The target was the ribosomal processing cysteine protease Prp from Erysipelotrichaceae: MVKVNVKHKENKVISLTMKGHADFAEEGQDLVCAGASSIVVGMMNALGEMAPETCDFLMKKGHVEILVKKVCDHNQILLEALIYQLKTLQETYSQYITIIEQEV

The starting design was a 65-residue minibinder: SIDDEIVALIQEIERLAKENGGRLTSKQIEEMYDKAQAIYEKANVEQRKIIVKIATVLLAFDIMQ

Predicted structure:
Amino acid sequence: MVKVNVKHKENKVISLTMKGHADFAEEGQDLVCAGASSIVVGMMNALGEMAPETCDFLMKKGHVEILVKKVCDHNQILLEALIYQLKTLQETYSQYITIIEQEV
Amino acid sequence: SIDDEIVALIQEIERLAKENGGRLTSKQIEEMYDKAQAIYEKANVEQRKIIVKIATVLLAFDIMQ
Repeated sequence: MVKVNVKHKENKVISLTMKGHADFAEEGQDLVCAGASSIVVGMMNALGEMAPETCDFLMKKGHVEILVKKVCDHNQILLEALIYQLKTLQETYSQYITIIEQEV
Repeated sequence: SIDDEIVALIQEIERLAKENGGRLTSKQIEEMYDKAQAIYEKANVEQRKIIVKIATVLLAFDIMQ
């Protein structure tokens, strides 16, 4: 199960955490993990290029985090797009990925 | 230097992949992620961009498992 936690503050995305891997894998689980990981790591690259110095990243096997240090238009658009991409994956593979959003 | 650590990490990944027929074990991938994270925490902006690209390479190896 891939677990995504998104935190919002005053309608801005301030963090995204994704955990999970296919320890106990059916092939569908492996594909969802690969898809979700590709989406998040690709967006981390985009954030580094298009909104430099506004986010910090944690990059471990089975655990990635994006922390927003300074909210700006570019990182908000990119993070909203990231969330939409993960939700698209969840629509097809809801048994393999869960997204929770919370206001802090 | 931090640049030297980044180059060493890239070279280690390349060496391990050559020795293992283009693959890394799950443990090796985890170790390379941990090394990348340690460098990232002390790296500057331009160095961090490179480390994120290394994470993309590690993801590619991970998918091939």

The site comprised a helical stretch of the target from C33 to E49, a strand from C55 to K60, and loop residues P52, E53 and K61. The binder's second helix lay along the strand, and its third mainly faced the helical stretch. All structures and effects on binding described here are a model's predictions, presumably reasonable but not measured. Each round changed the best design so far and was compared with it. Residues belong to the binder unless assigned to the target.

The first round made the change R48F in the third helix, where the arginine formed a salt bridge with target D56. It was predicted to be very harmful, and the model could no longer place the binder reliably. A phenyl ring cannot pair with a carboxylate, so the lost charge pair was the likely cause.

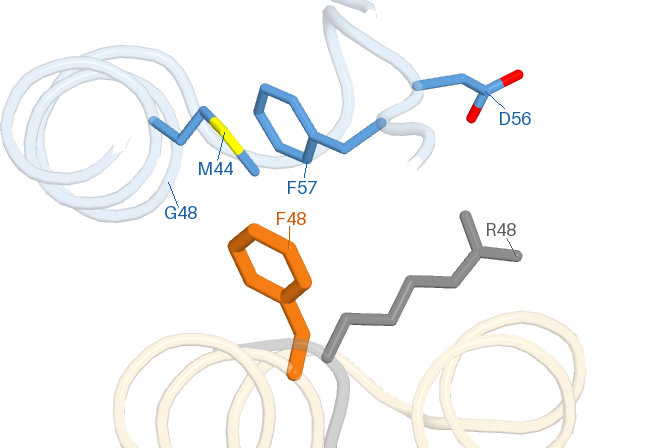
R48F near target D56 and F57, with the old side chain in gray, the new one in orange and target residues in blue. Each close-up shows one of several predicted models, with close polar atoms joined by dashes; a bond that most other predictions lack is treated as absent in the text.

Round 2 tested Y40R in the second helix. The tyrosine hydrogen-bonded to the backbone of target F57 and packed against target F57 and M59. Predicted binding was greatly diminished, and no dependable complex emerged. Arginine can donate hydrogen bonds, but its flexible, charged side chain probably replaced the ring poorly on this nonpolar patch.

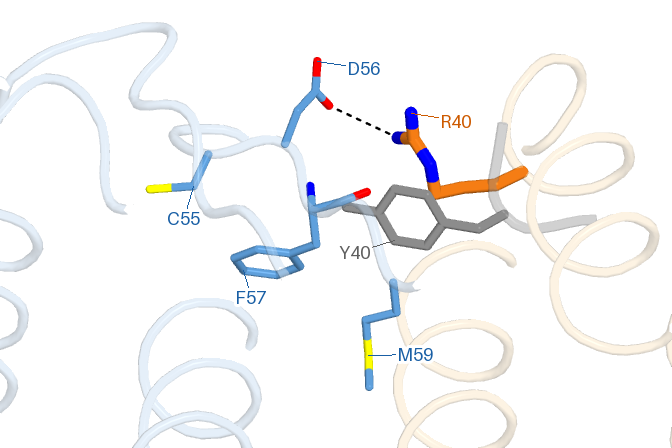
Y40R beside target F57 and M59.

Round 3, E30H/Y40R, repeated that change and also replaced a glutamate resting on target K61. The pair was predicted to be severely harmful, again leaving the binder's position uncertain. Y40R alone had done as much, so little could be learned about the histidine.

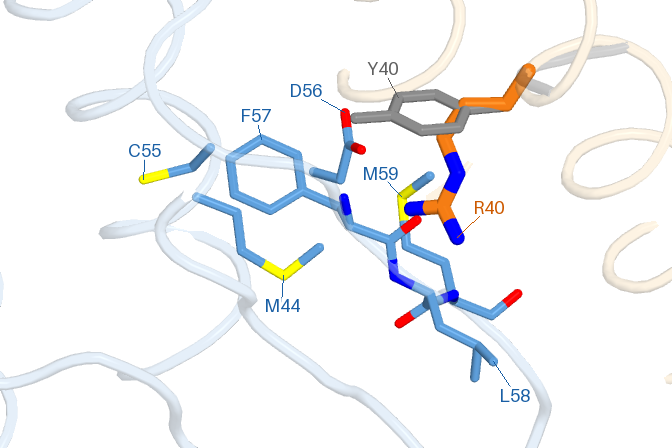
Y40R, overlaid on the earlier design's pose, with target F57, L58 and M59.

In round 4, K53R/I63V altered a lysine paired with target E49 and an isoleucine lying against target A34. The changes were predicted to be harmless but brought no gain, and were not kept. V63 still reached target A34, while R53 only grazed target N45, suggesting that the salt bridge at position 53 was dispensable.

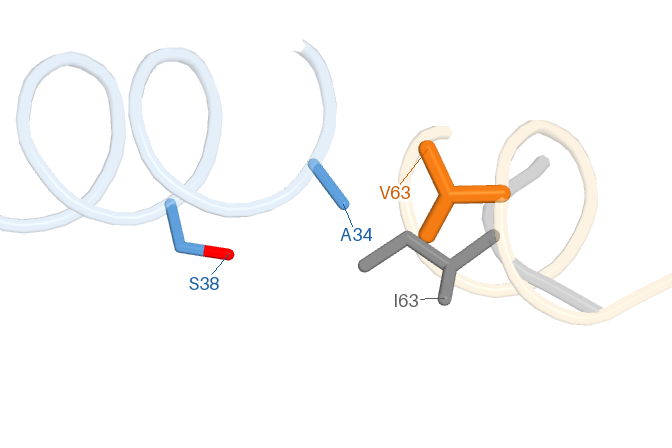
I63V with target A34 and S38.

Round 5, Y33F/Y40F, removed the hydroxyls from Y33, which lay against target K60 and K61, and from Y40, the partner of the target F57 backbone. This was predicted to diminish binding. Both rings kept their packing, but the hydrogen bond from position 40 disappeared, as did the contacts of T56 with target N45 and V52 with target M59. The Y40 hydroxyl was plausibly the missing piece, although the changes were not separated.

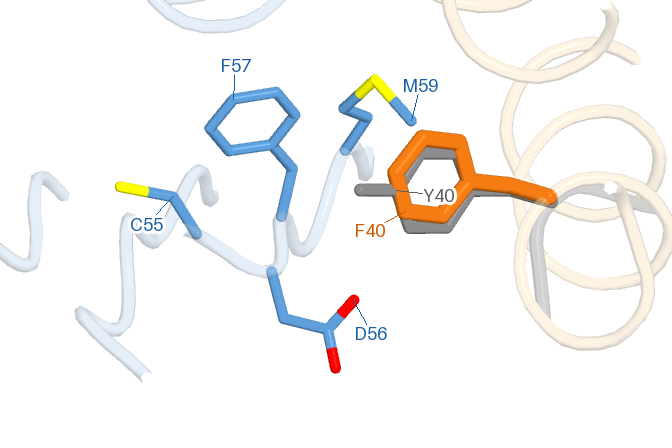
Y40F next to target F57 and M59.

Round 6 introduced S26N/A55W. S26 had scarcely reached target K61, and A55 made only glancing contact with target V41 and M59. The pair was predicted to boost binding and became the best design so far. N26 packed on target K61, and W55 spread across target M44, F57 and M59. Y33 gained contact with target M59 as Y40 and V52 lost it, and T56 lost its bond to target N45. The indole probably filled hydrophobic space left by alanine, though N26 may have contributed.

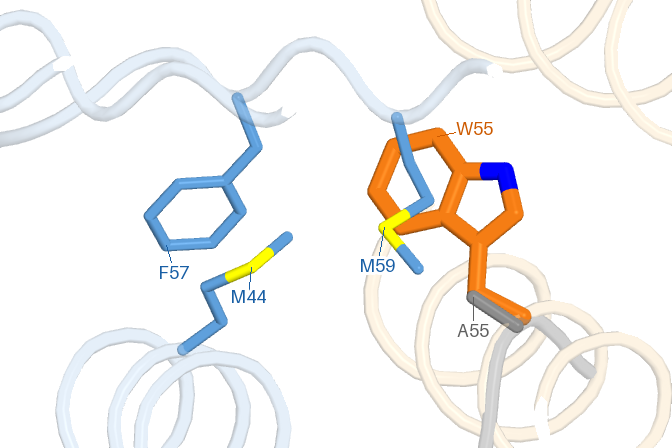
A55W among target M44, F57 and M59.

In round 7, Y40A/I63F replaced the tyrosine bonded to target F57 and the isoleucine on target A34. A large drop in binding was predicted, with no trustworthy placement of the binder. Alanine offers neither ring nor hydroxyl, which could explain the result whatever F63 did.

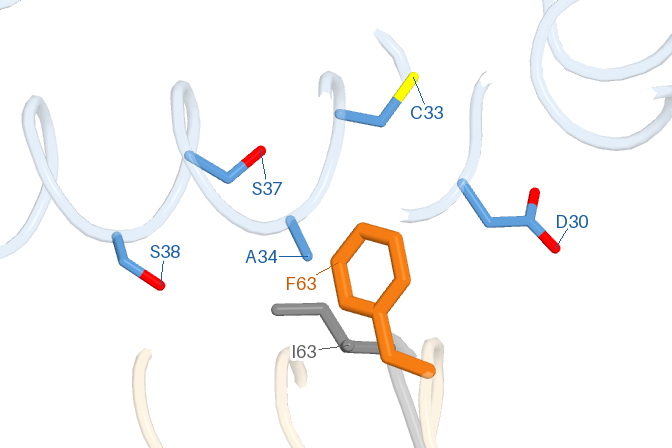
I63F near target C33, A34 and S37.

Round 8 changed the same residues, with the same partners, to give Y40L/I63E. The outcome was predicted to be very harmful. L40 packed on target F57 without the backbone hydrogen bond, E63 touched target A34 and bonded to target S38, and W55 reached target L58. Nonpolar contact alone seemed insufficient at position 40, although the new charge at 63 may also have been costly.

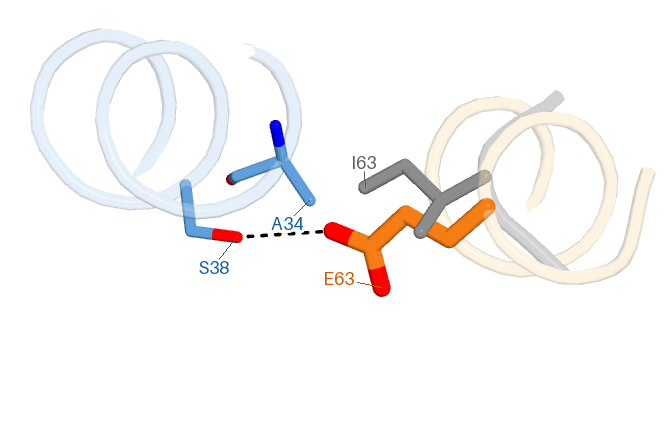
E63 from the change I63E, with target A34 and S38.

Round 9 made Y33W/D34N in the second helix, where Y33 lay along target M59, K60 and K61, and D34 just brushed target K60. These changes were predicted to diminish binding sharply. Both new residues kept the same partners, so the contacts did not explain the loss. A poorly fitting indole or the removal of a negative charge near the target's lysines might have been responsible.

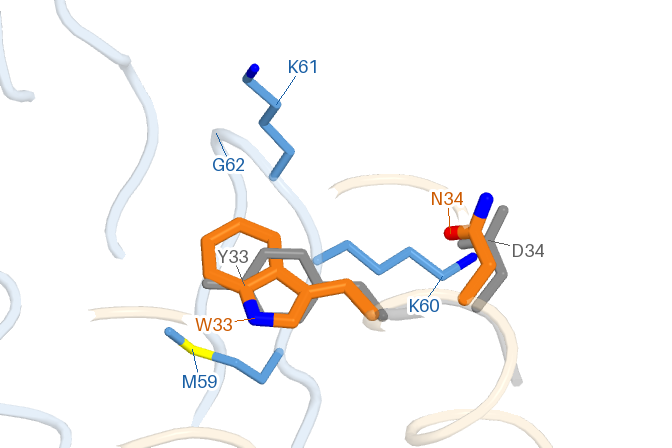
Y33W/D34N alongside target M59, K60 and K61.

Round 10, K49H/D62S, replaced the residues forming salt bridges with target E49 and K61, respectively. The combination was predicted to be harmful. H49 packed on target G48 and bonded to its backbone, while S62 found no lasting partner. T56 regained target N45 and L59 touched target S38, but N26 left target K61 and Q37 lost a bond to the target F57 backbone. The new contacts apparently did not make up for the charge pairs.

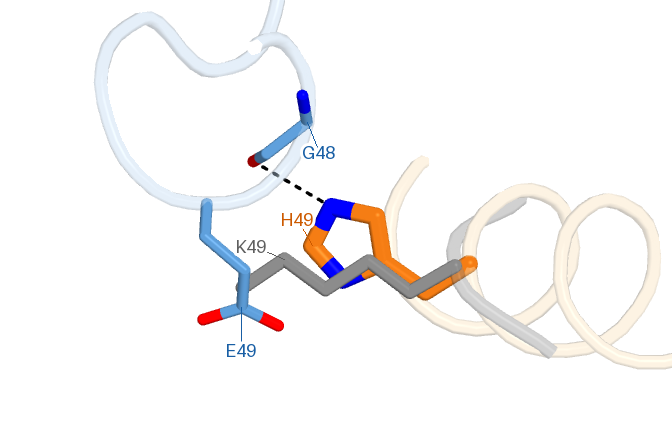
K49H with target G48 and E49.

In round 11, V52L/I63M lengthened a valine packed against target M44, N45 and F57, and the isoleucine on target A34. The model predicted a boost in binding, and both changes were carried forward. L52 kept the valine's partners and added a hydrogen bond to target N45 involving the backbone, M63 stayed on target A34, and T56 again bonded to target N45. Leucine and methionine suit helices better than β-branched residues and may have seated the third helix more closely, though their separate shares were unknown.

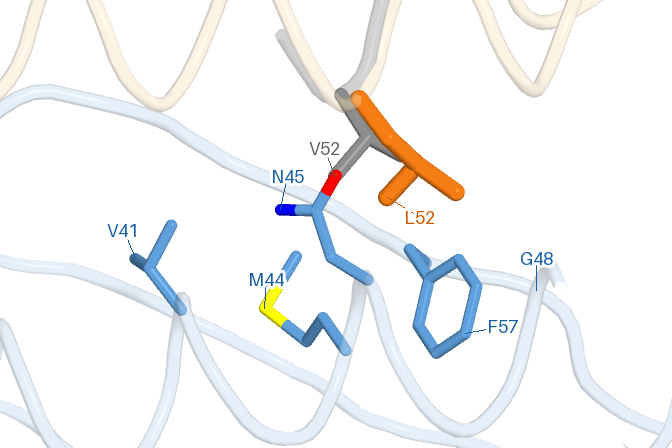
V52L surrounded by target M44, N45 and F57.

Round 12 tested E30Y/W55L, replacing the glutamate against target K61 and the tryptophan over target M44, F57 and M59. Binding was predicted to diminish. Y30 remained on target K61, while L55 touched target V41, M44 and M59 but not F57. K53 gained a bond to target N45 and D62 packed on target K61, but Q37 lost its bond to the target F57 backbone. Leucine probably covered the patch less fully than tryptophan, though Y30 could have played a part.

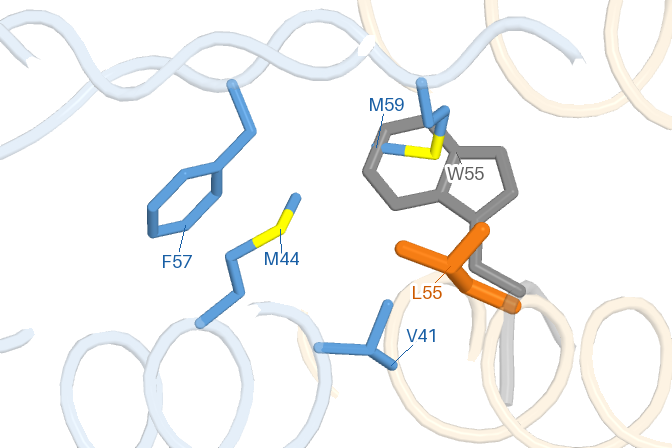
W55L with target V41, M44, F57 and M59.

Round 13 made the single change L59N, at a leucine that then packed on target S37, V41 and M59. It was predicted to be helpful, giving a new best design so far. N59 gave up target V41, kept its other partners and hydrogen-bonded to target S37. At this serine-lined edge of the hydrophobic patch, an amide likely satisfied a hydroxyl that leucine could only cover.

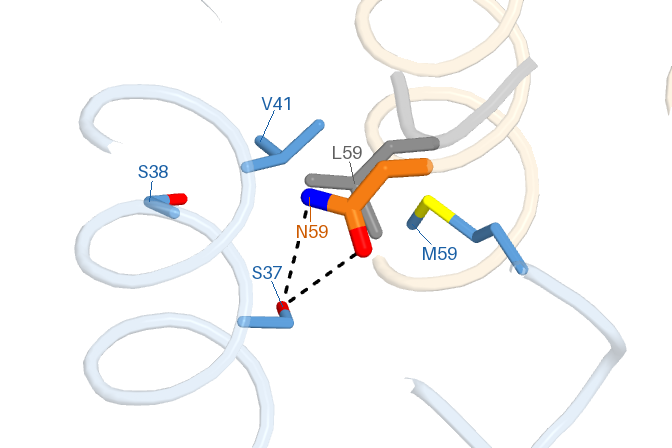
L59N near target S37, S38, V41 and M59.

In round 14, L52E/K53L replaced the leucine set against target M44, N45 and F57, and a lysine by then only skimming target N45 and E49. The pair was predicted to be severely harmful, and the model found no reliable binding mode. Burying a carboxylate against methionine and phenylalanine was the more likely cause, given how little K53 touched.

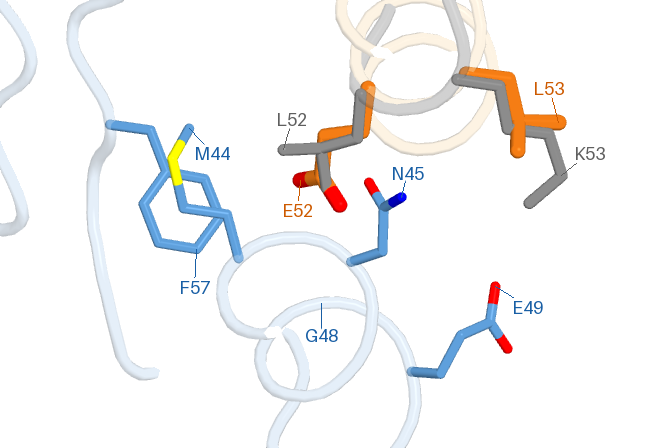
L52E/K53L facing target M44, N45, E49 and F57.

Round 15, L52I/M63Y, changed that leucine again, along with the methionine now resting on target C33 and A34. The changes were predicted to diminish binding. I52 kept the packing but not the hydrogen bond to target N45, and T56 also lost its bond there. Y63 reached target S37 as well, while N59 bonded to target S38 and left target M59. A β-branch at 52, a bulky ring at 63, or both may have shifted the helix.

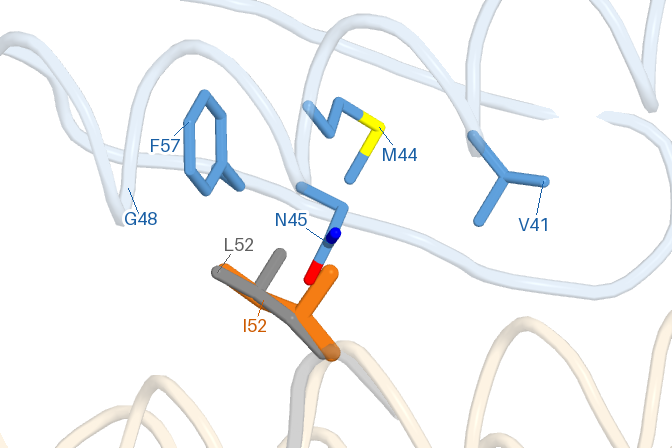
L52I with target M44, N45 and F57.

Round 16 introduced N26W/M63W, at residues that touched target K61 and target C33 and A34, respectively. The result was predicted to be harmful. Both tryptophans kept those partners, W26 added target A22, W63 bonded to target S37, and N59 bonded to target S38. These added contacts left the decline unexplained, although large rings may fit the ends of the interface poorly.

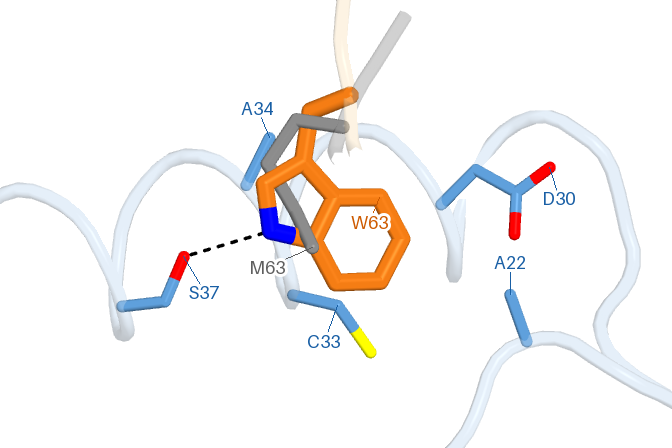
M63W near target C33, A34 and S37.

In round 17, L52P/W55A replaced the neighboring residues that together covered target M44 and F57. Predicted binding was greatly diminished. P52 retained the leucine's contacts, but A55 reached only target M59. I29 gained target K61 and both Y40 and I51 gained target M59, while N59 lost that residue and K49 stopped packing on target E49. Proline probably strained the helix, and alanine left much of the patch unfilled.

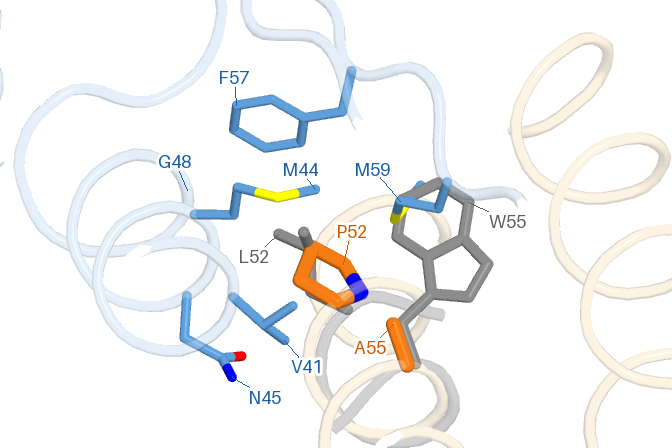
L52P/W55A opposite target M44, N45, F57 and M59.

Round 18 tested E30I/K53R, at residues then making only faint contact, E30 with target K61 and K53 with target N45 and E49. The changes were predicted to be harmless, with no real gain, and were not kept. I30 packed on target K61 and R53 formed a salt bridge with target E49. Such peripheral contacts presumably added little.

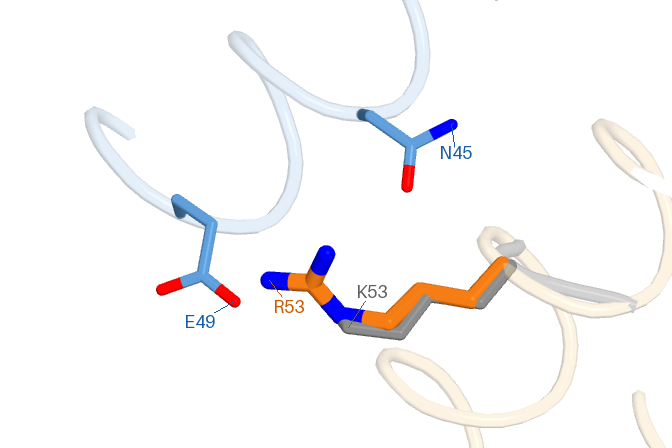
K53R with target N45 and E49.

The best design overall came from round 13 and carried S26N/V52L/A55W/L59N/I63M. Its interface was modelled with confidence, and it was predicted to bind far better than the starting design.

Its sequence was: SIDDEIVALIQEIERLAKENGGRLTNKQIEEMYDKAQAIYEKANVEQRKIILKIWTVLNAFDMMQ

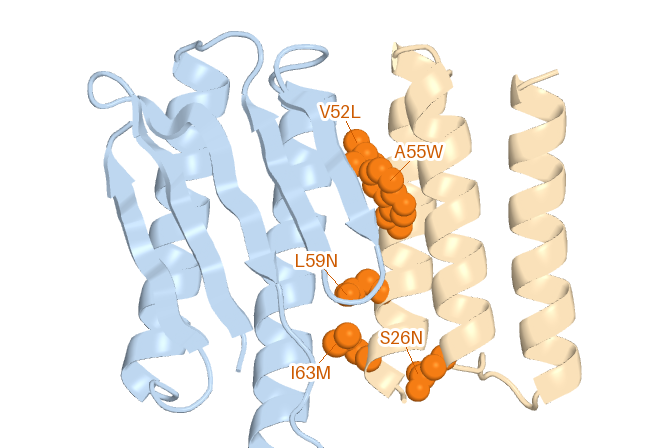
The final complex, with the target in pale blue, the binder in pale orange and side chains that differ from the start as orange spheres.

The predictions favored a nonpolar center over target M44, F57 and M59, supplied by leucine at 52 and tryptophan at 55, with tyrosine at 40 both packing on target F57 and bonding to its backbone. Around this they favored matched polar partners: arginine at 48 for target D56, asparagine at 59 for target S37 and, less certainly, lysine at 49 for target E49 and aspartate at 62 for target K61. The best design also retained Y33 and Q37 along the target strand and T56 at target N45, and a moderate nonpolar side chain such as methionine suited position 63. Positions 30 and 53 appeared more tolerant.

The predictions most clearly disfavored R48F and Y40R, and every design lacking Y40 fared worse. On the weaker evidence of paired changes, they also argued against charge, proline or β-branching at 52, smaller residues at 55, aromatic or acidic residues at 63, and disturbing Y33 and D34.